# Designing a minibinder for a Lokiarchaeota gelsolin-like protein

The target is a gelsolin-like domain-containing protein from Candidatus Lokiarchaeota archaeon.

Target sequence: MSKEPNQFDNNKLHKNQQEEPMNEQNFNFLIFKLNVQSEEFEELKINQDEKVEHLLDSDEILLFVDNLNHRVWIWEGKNTSPKMKFISAELASIVRDQYAIDYNITTIDGGDEPIEFKILLGLELEV

Starting binder: SARERLRRELKDIFREQFRRVLRDRGEDVDDDEFERRFEDFYREEVEDLIDYYLAHHKRPEIRDLGLDDLRDLARRFVRDVLDELAAQ

A model of the two together, with the target as the first chain:
């Protein structure tokens, strides 16, 4: 199927049934970003045109609820502080209990991502 | 108070992990020196984190994280901070 890429909210309102008017896609995961000021994980809504890999910012910590592998991933950017990492690990249990009870929580160093995480996000695999 | 008892318990967890990290790094010191180093580390690096934890945990208790999980987090925190300080 040749979807009309790139043109959410433009003239490409089309036959593709979207339940959401905001170009939201149904992903195998939920994604949250640590907000250090509010000390919360805030859910990110990803539209169809966004490449999730661009959210992997070295200054951020992200939490993925992975319904494909039944796992919660804490992705830690390389420039994040010990305090951010401690807070994120503490908060991850709360998010897991809300969205993914019984999922295991796994911490990932940015740049050293496991293959299951790369597959989830459609990242290029090393040969 | 219950809050002050929890603070003491959290401090004891960090003291335990601080000692463990020093031993893992081959930096064993006698008890007097250990306490001096730990109290400085605690004041400078841990106290604010515990304040955060106490402020954001709706009681009751540490049961939201298992005790072993909290020890692991504290050990990683201690290790990461000491590594950062060593890099300065």
């Amino acid at each position: 199927m040749s979807k009309e890429p790139n043109q959410f909210d433009n003239n490409k309102l089309h036959k593709n049934q979207q339940e959401e008017p905001m170009n939201e896609q149904n992903f195998n995961f939920l994604i949250f970003k640590l907000n250090v000021q509010s000390e919360e994980f805030e859910e990110l809504k990803i539209n169809q045109d966004e490449k999730v890999e661009h959210l992997l910012d070295s200054d951020e910590i992200l939490l993925f609820v992975d319904n494909l592998n039944h796992r919660v991933w804490i992705w830690e950017g390389k420039n994040t502080s010990p305090k951010m990492k401690f807070i994120s690990a503490e908060l991850a249990s709360i998010v897991r209990d809300q969205y993914a009870i019984d999922y295991n929580i796994t911490t990932i160093d940015g740049g050293d991502e496991p293959i299951e995480f790369k597959i989830l996000l459609g990242l290029e695999l090393e040969v | 108070s219950a809050r002050e008892r929890l603070r003491r318990e959290l401090k004891d967890i960090f003291r335990e992990q601080f000692r463990r990290v020093l031993r893992d790094r081959g930096e064993d010191v006698d008890d007097d020196e250990f306490e001096r180093r730990f109290e400085d580390f605690y004041r400078e690096e841990v106290e604010d984190l515990i304040d955060y934890y106490l402020a954001h945990h709706k009681r009751p208790e540490i049961r939201d994280l298992g005790l072993d999980d909290l020890r692991d987090l504290a050990r990683r925190f201690v290790r990461d901070v000491l590594d950062e300080l060593a890099a300065q």

All structures and binding effects here are model predictions, and experiments might show otherwise.

## Around the target's Pro82 and Phe86

The first variant carries F77M. In the starting design, our initial incumbent, Phe77 of binder helix 3 rests against target Pro82 and Phe86. Predicted binding with F77M worsens sharply. The model cannot place this variant reliably, which suggests that flexible methionine is a poor substitute for a flat ring against these two cyclic side chains.

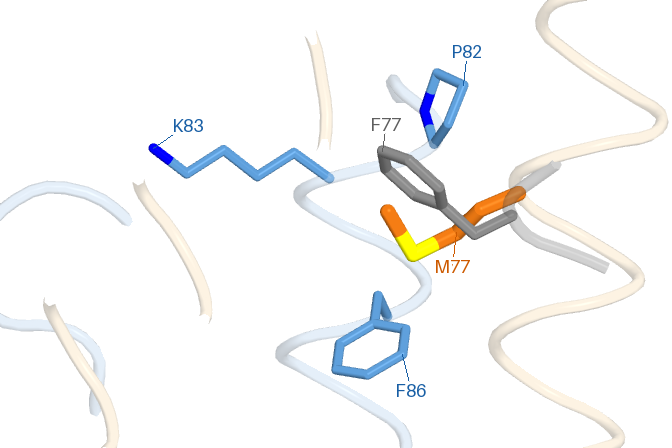
F77M overlaid on the earlier pose near target Pro82, Lys83 and Phe86, with the old side chain gray, the new one orange and target residues blue. Dashes in these pictures mark polar contacts in a single prediction; the text follows the consensus of the predictions, so the two can differ.

D80V alters Asp80, one turn along helix 3, which also touches target Pro82. The variant is predicted to bind far less avidly than the incumbent. No dependable bound arrangement emerges. Valine removes a charge and branches close to the backbone, which helices tolerate poorly, so either change could be responsible.

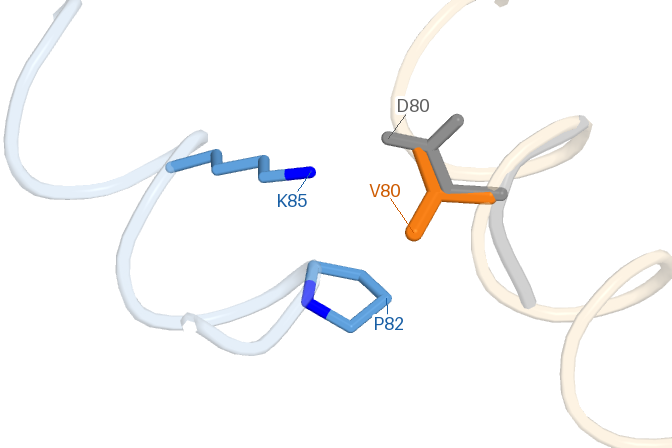
D80V overlaid on the earlier pose, beside target Pro82 and Lys85.

On binder helix 2, L49W replaces a leucine that lies against target Phe86. In the model, this mutation seems to hurt binding badly. The position of the binder becomes uncertain, perhaps because the large indole ring does not fit a space suited to leucine.

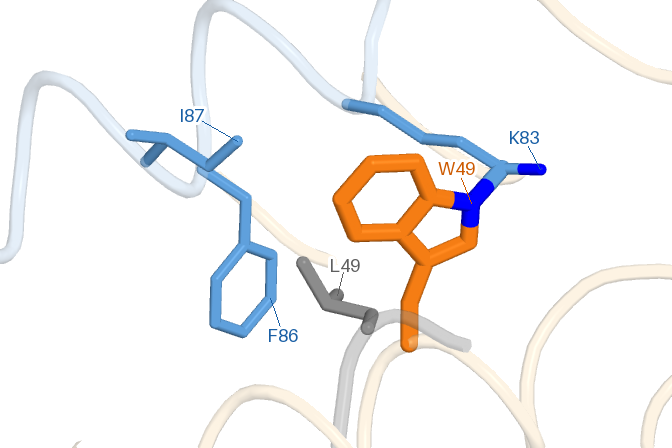
L49W with target Lys83, Phe86 and Ile87.

F77L puts a branched aliphatic side chain in place of the ring that meets target Pro82 and Phe86. Computed binding with F77L falls steeply. Again the complex is poorly defined. Since methionine and leucine are both hydrophobic, the site appears to need the size or flat face of phenylalanine as well.

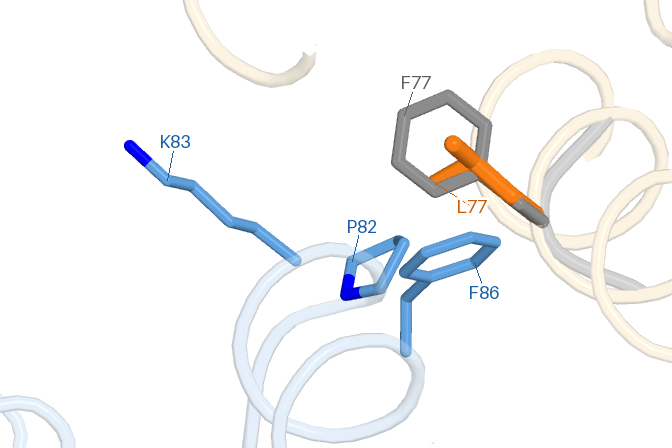
F77L overlaid on the earlier pose, near target Pro82, Lys83 and Phe86.

## Along the target helix from Lys83 to Leu91

Y52E changes Tyr52 of binder helix 2, which lies against target Glu39 and Ile87. This variant is expected to bind less avidly than the incumbent. Glu52 forms a salt bridge with target Lys83 but sits near the negative Glu39, and binder His57 loses its hydrogen bond and packing with target Glu90. The new ion pair probably cannot repay the repulsion and the missing ring.

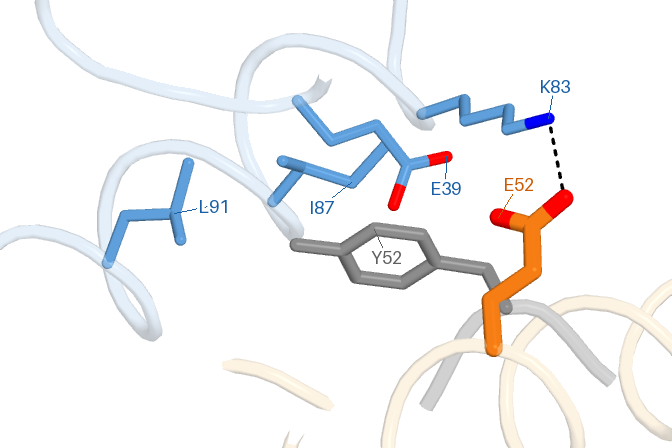
Y52E with target Glu39, Lys83, Ile87 and Leu91.

L49M exchanges the leucine against target Phe86 for a longer, unbranched side chain. The prediction suggests serious harm to binding. Met49 keeps Phe86 and reaches target Lys83, while binder Ile50 meets Phe86 and binder Asp64 hydrogen-bonds through its backbone to target Ser93. However, the binder's Tyr52 leaves Ile87, His56 leaves Glu39, and His57 loses its hydrogen bond to Glu90. Leucine's compact shape may keep helix 2 seated in a way that neither replacement does.

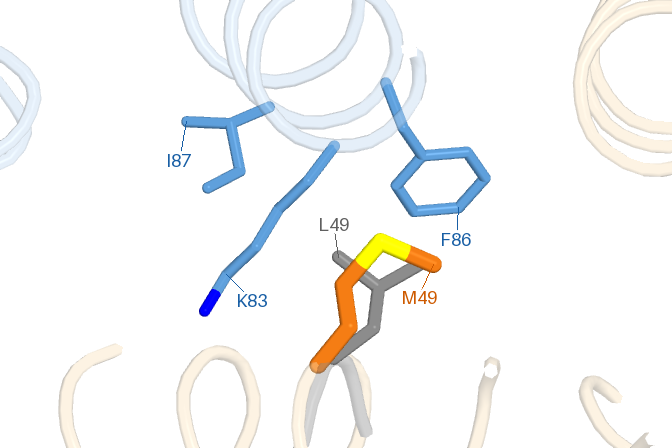
L49M with target Lys83, Phe86 and Ile87.

Y53F removes the hydroxyl from Tyr53, a helix 2 residue touching target Glu90. Modelled binding with Y53F worsens greatly. The ring still meets Glu90, but binder Leu65 no longer does, and binder His56 parts from target Glu39. The hydroxyl may suit these polar surroundings, although the contacts do not explain so large an effect.

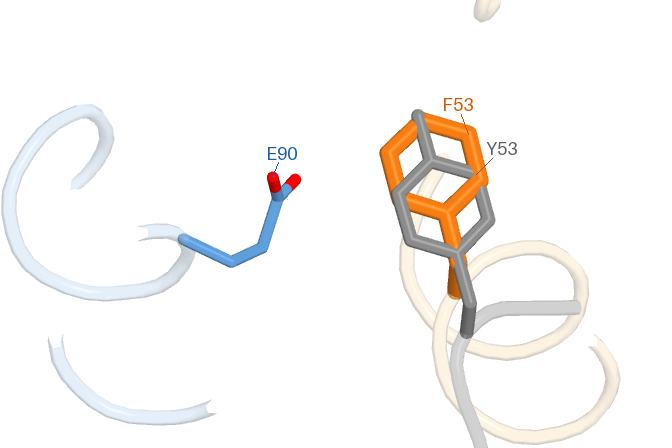
Y53F beside target Glu90.

L73F enlarges Leu73 of binder helix 3, which sits against target Phe86 and Ala89. The variant is predicted to bind much less avidly than the incumbent. The model finds no convincing placement for it. A rigid, broad ring may be hard to accommodate so close to the target helix.

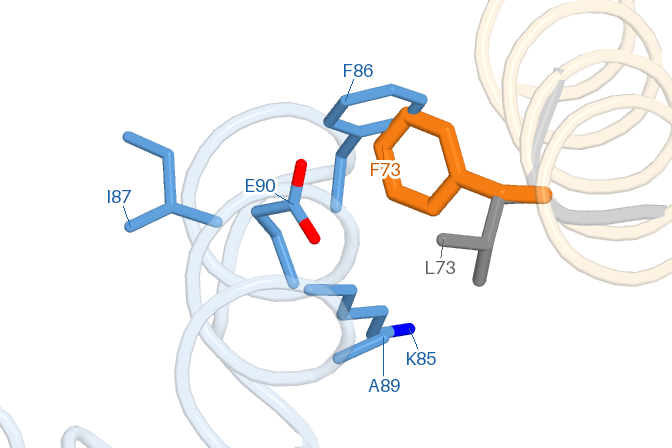
L73F overlaid on the earlier pose, with target Lys85, Phe86, Ile87, Ala89 and Glu90.

Y52F takes the hydroxyl off the binder ring that touches target Glu39 and Ile87. In the model, the mutation seems to help binding, and this variant becomes the incumbent. Phe52 keeps both neighbors and adds target Glu90 and Leu91, although binder His57 and Leu65 stop packing against Glu90. Without a polar tip, the ring can probably settle more fully against the hydrophobic Ile87 and Leu91.

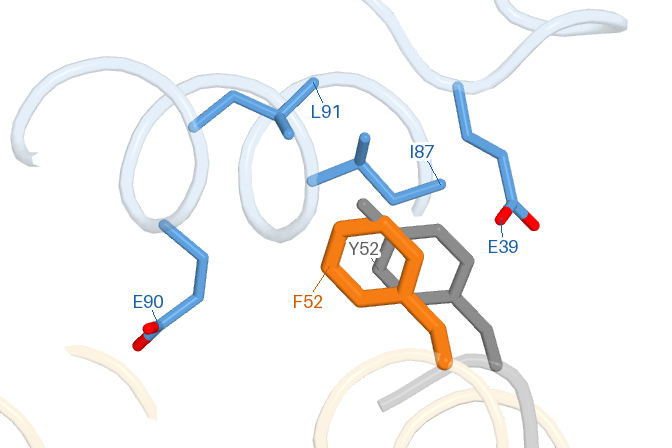
Y52F with target Glu39, Ile87, Glu90 and Leu91.

## Helix 3 and its neighbor, helix 2

With Phe52 carried forward, D80F places an aromatic ring where binder Asp80 touches target Pro82. Predicted binding with D80F deteriorates severely. The variant has no well-defined bound position. As with valine, extra hydrophobic surface is not rewarded here, hinting that the aspartate's charge matters.

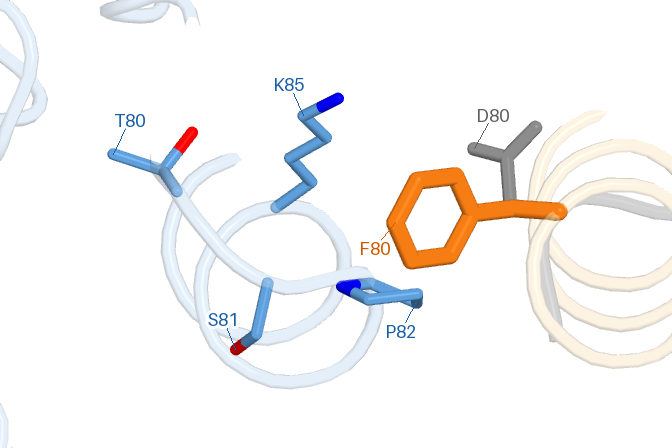
D80F overlaid on the earlier pose, near target Thr80, Ser81, Pro82 and Lys85.

D80N swaps the same aspartate beside target Pro82 for its neutral amide counterpart. This variant is expected to bind far less avidly than the incumbent. Asn80 still touches Pro82, so packing does not account for the loss. Every substitution tried here removes the negative charge, which may complement nearby target Lys85 or stabilize the binder's own helix.

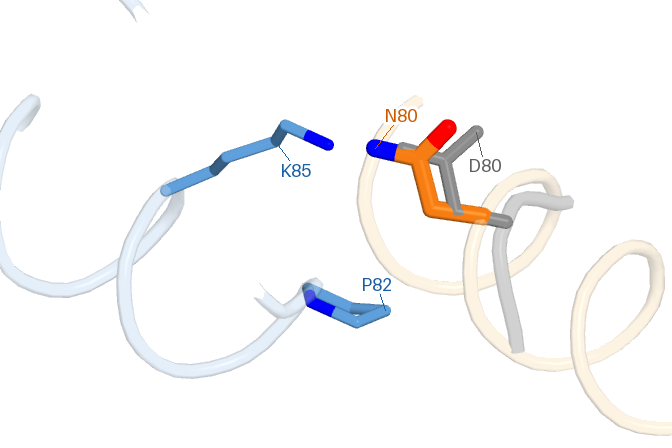
D80N beside target Pro82 and Lys85.

L70Q makes a polar residue of helix 3's Leu70, which only grazes target Phe86 and Glu90. The mutation seems very damaging to computed binding. The model can no longer position the binder with any certainty. Such light contact hardly explains this, and the leucine may instead help hold the binder's helices together.

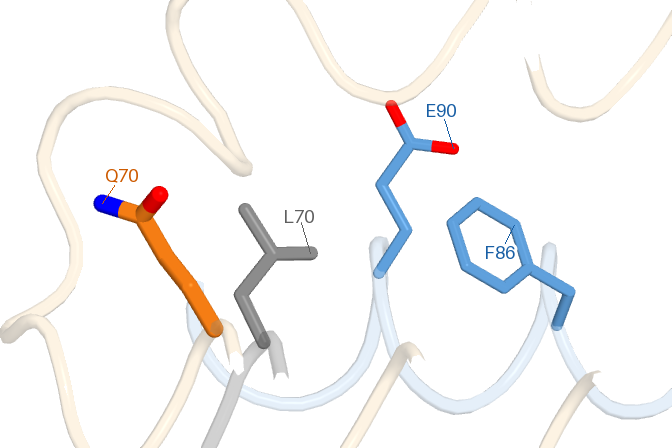
L70Q with target Phe86 and Glu90.

F52N shrinks the helix 2 residue that covers target Glu39, Ile87, Glu90 and Leu91. Modelled binding with F52N drops heavily. Asn52 merely brushes target Glu39 and Lys83. Elsewhere, binder Arg76 gains a salt bridge with target Asp109, but like charges approach each other: Arg76 nears target Lys85, and binder Asp64 nears target Asp97. Together with Y52E, this points to a need for broad nonpolar surface at position 52.

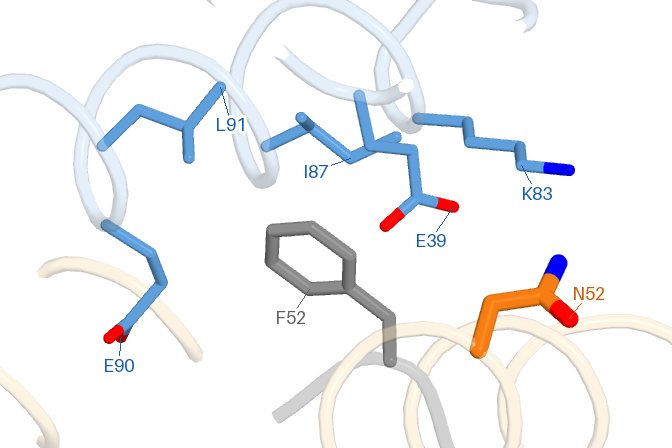
F52N with target Glu39, Lys83, Ile87, Glu90 and Leu91.

## The binder's loop and the flanks of Phe86

R63D reverses the charge of Arg63, a binder loop residue in faint contact with target Ser93 and Asp97. The variant is predicted to bind more avidly than the incumbent and takes its place. Asp63 makes no lasting contact with the target, and the only new feature is binder Arg76 lying near the similarly charged target Lys85. The contacts do not explain the gain, which may arise within the loop itself.

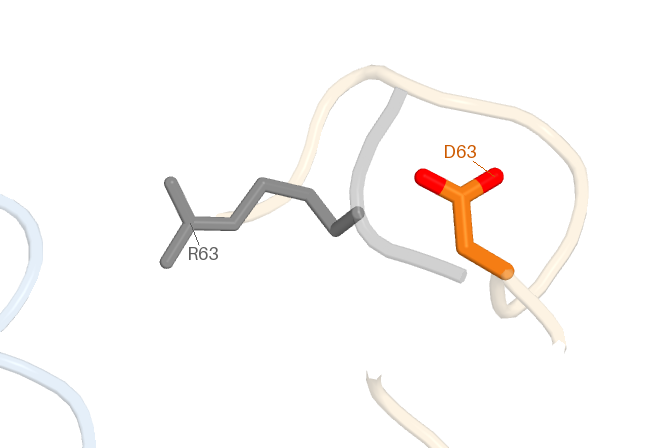
R63D, with the old binder overlaid on the new pose and no target residue close enough to draw.

On the incumbent, now carrying Phe52 and Asp63, F14W enlarges a helix 1 ring that touches target Phe86. According to the model, it seems to weaken binding greatly. Trp14 still meets Phe86, but binder Phe77 loses that contact and binder His56 leaves target Glu39. The bigger ring probably crowds the cluster around Phe86.

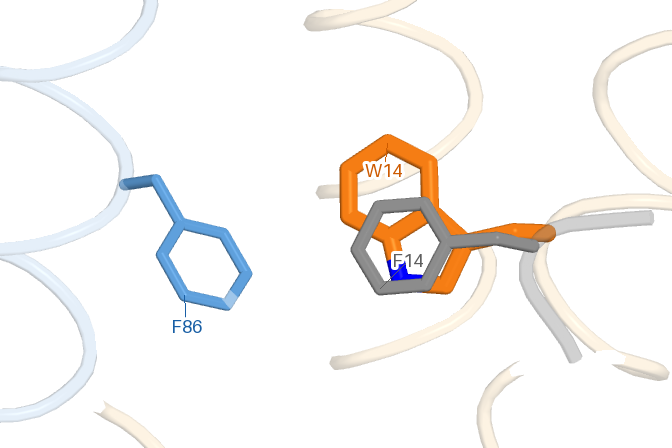
F14W beside target Phe86.

R76H shortens Arg76 of binder helix 3, which forms a salt bridge with target Glu76 while lying near target Lys85. Predicted binding with R76H is much worse. His76 has no persistent partner on the target, and binder His56 again leaves target Glu39. Histidine, short and mostly neutral, apparently cannot replace the salt bridge, which seems to outweigh any repulsion from Lys85.

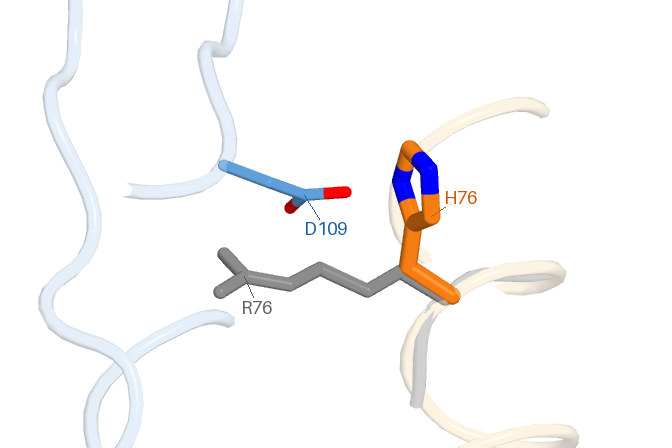
R76H, with the old binder overlaid on the new pose and target Asp109 drawn.

L73K introduces a positive charge at binder Leu73, which in this incumbent touches target Phe86, Ala89 and Glu90. The variant is expected to bind more avidly and becomes the incumbent. Lys73 retains that packing, adding a salt bridge with Glu90 and a hydrogen bond to the backbone of Ala89. Its slim hydrocarbon stem probably stands in for leucine while its tip reaches polar partners, which phenylalanine could not do. Elsewhere, binder Leu49 meets target Lys83, binder His56 trades contact with target Glu39 for a hydrogen bond to Glu40, and binder Asp69 comes near the similarly charged Glu90.

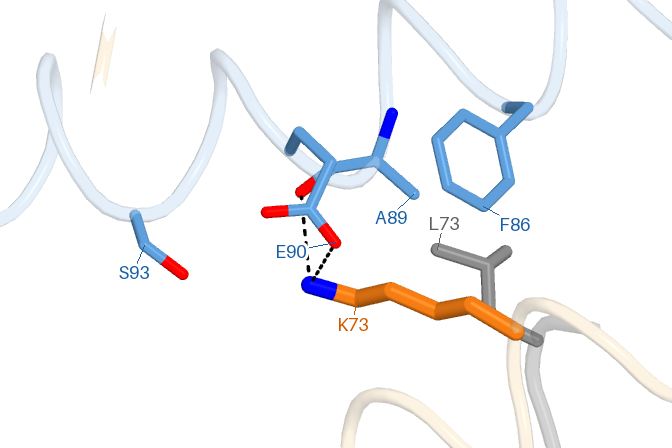
L73K with target Phe86, Ala89, Glu90 and Ser93.

## What the target wants

The best design combines Y52F, R63D and L73K, and is predicted to bind far better than the starting design.

Final binder: SARERLRRELKDIFREQFRRVLRDRGEDVDDDEFERRFEDFYREEVEDLIDFYLAHHKRPEIDDLGLDDLRDKARRFVRDVLDELAAQ

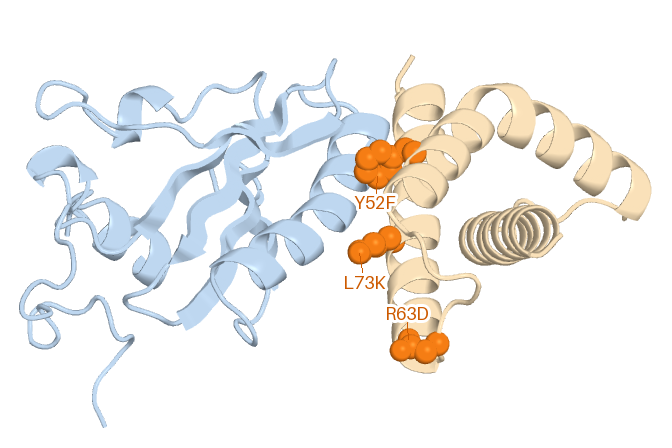
The final complex, with the target pale blue, the binder pale orange and the side chains that differ from the start as orange spheres.

The predictions favor a closely fitted hydrophobic cluster around target Phe86, built from binder Phe14, Leu49, Leu70 and Phe77. Phe77 also meets target Pro82, along with binder Asp80, Val81 and Glu84. A second patch, target Ile87 and Leu91, is best served by a nonpolar ring at binder position 52, with phenylalanine preferred to tyrosine.

Around this core, the predictions favor complementary charges: binder Lys73 for target Glu90 and binder Arg76 for target Glu76. In the final model, binder Glu45 and Asp48 also pair with target Lys83, though neither was varied. Tyr53, Asp63 and Asp80 are the preferred binder residues at their positions, for reasons the contacts leave open.

The changes to avoid, by these predictions, are bulkier rings at binder positions 14, 49 and 73, methionine at 49, aliphatic replacements for Phe77, polar substitutes for Phe52 or Leu70, and loss of the charges at 76 and 80. Even conservative substitutions can be costly on this surface, and a new salt bridge appears most useful when it preserves the packing already in place.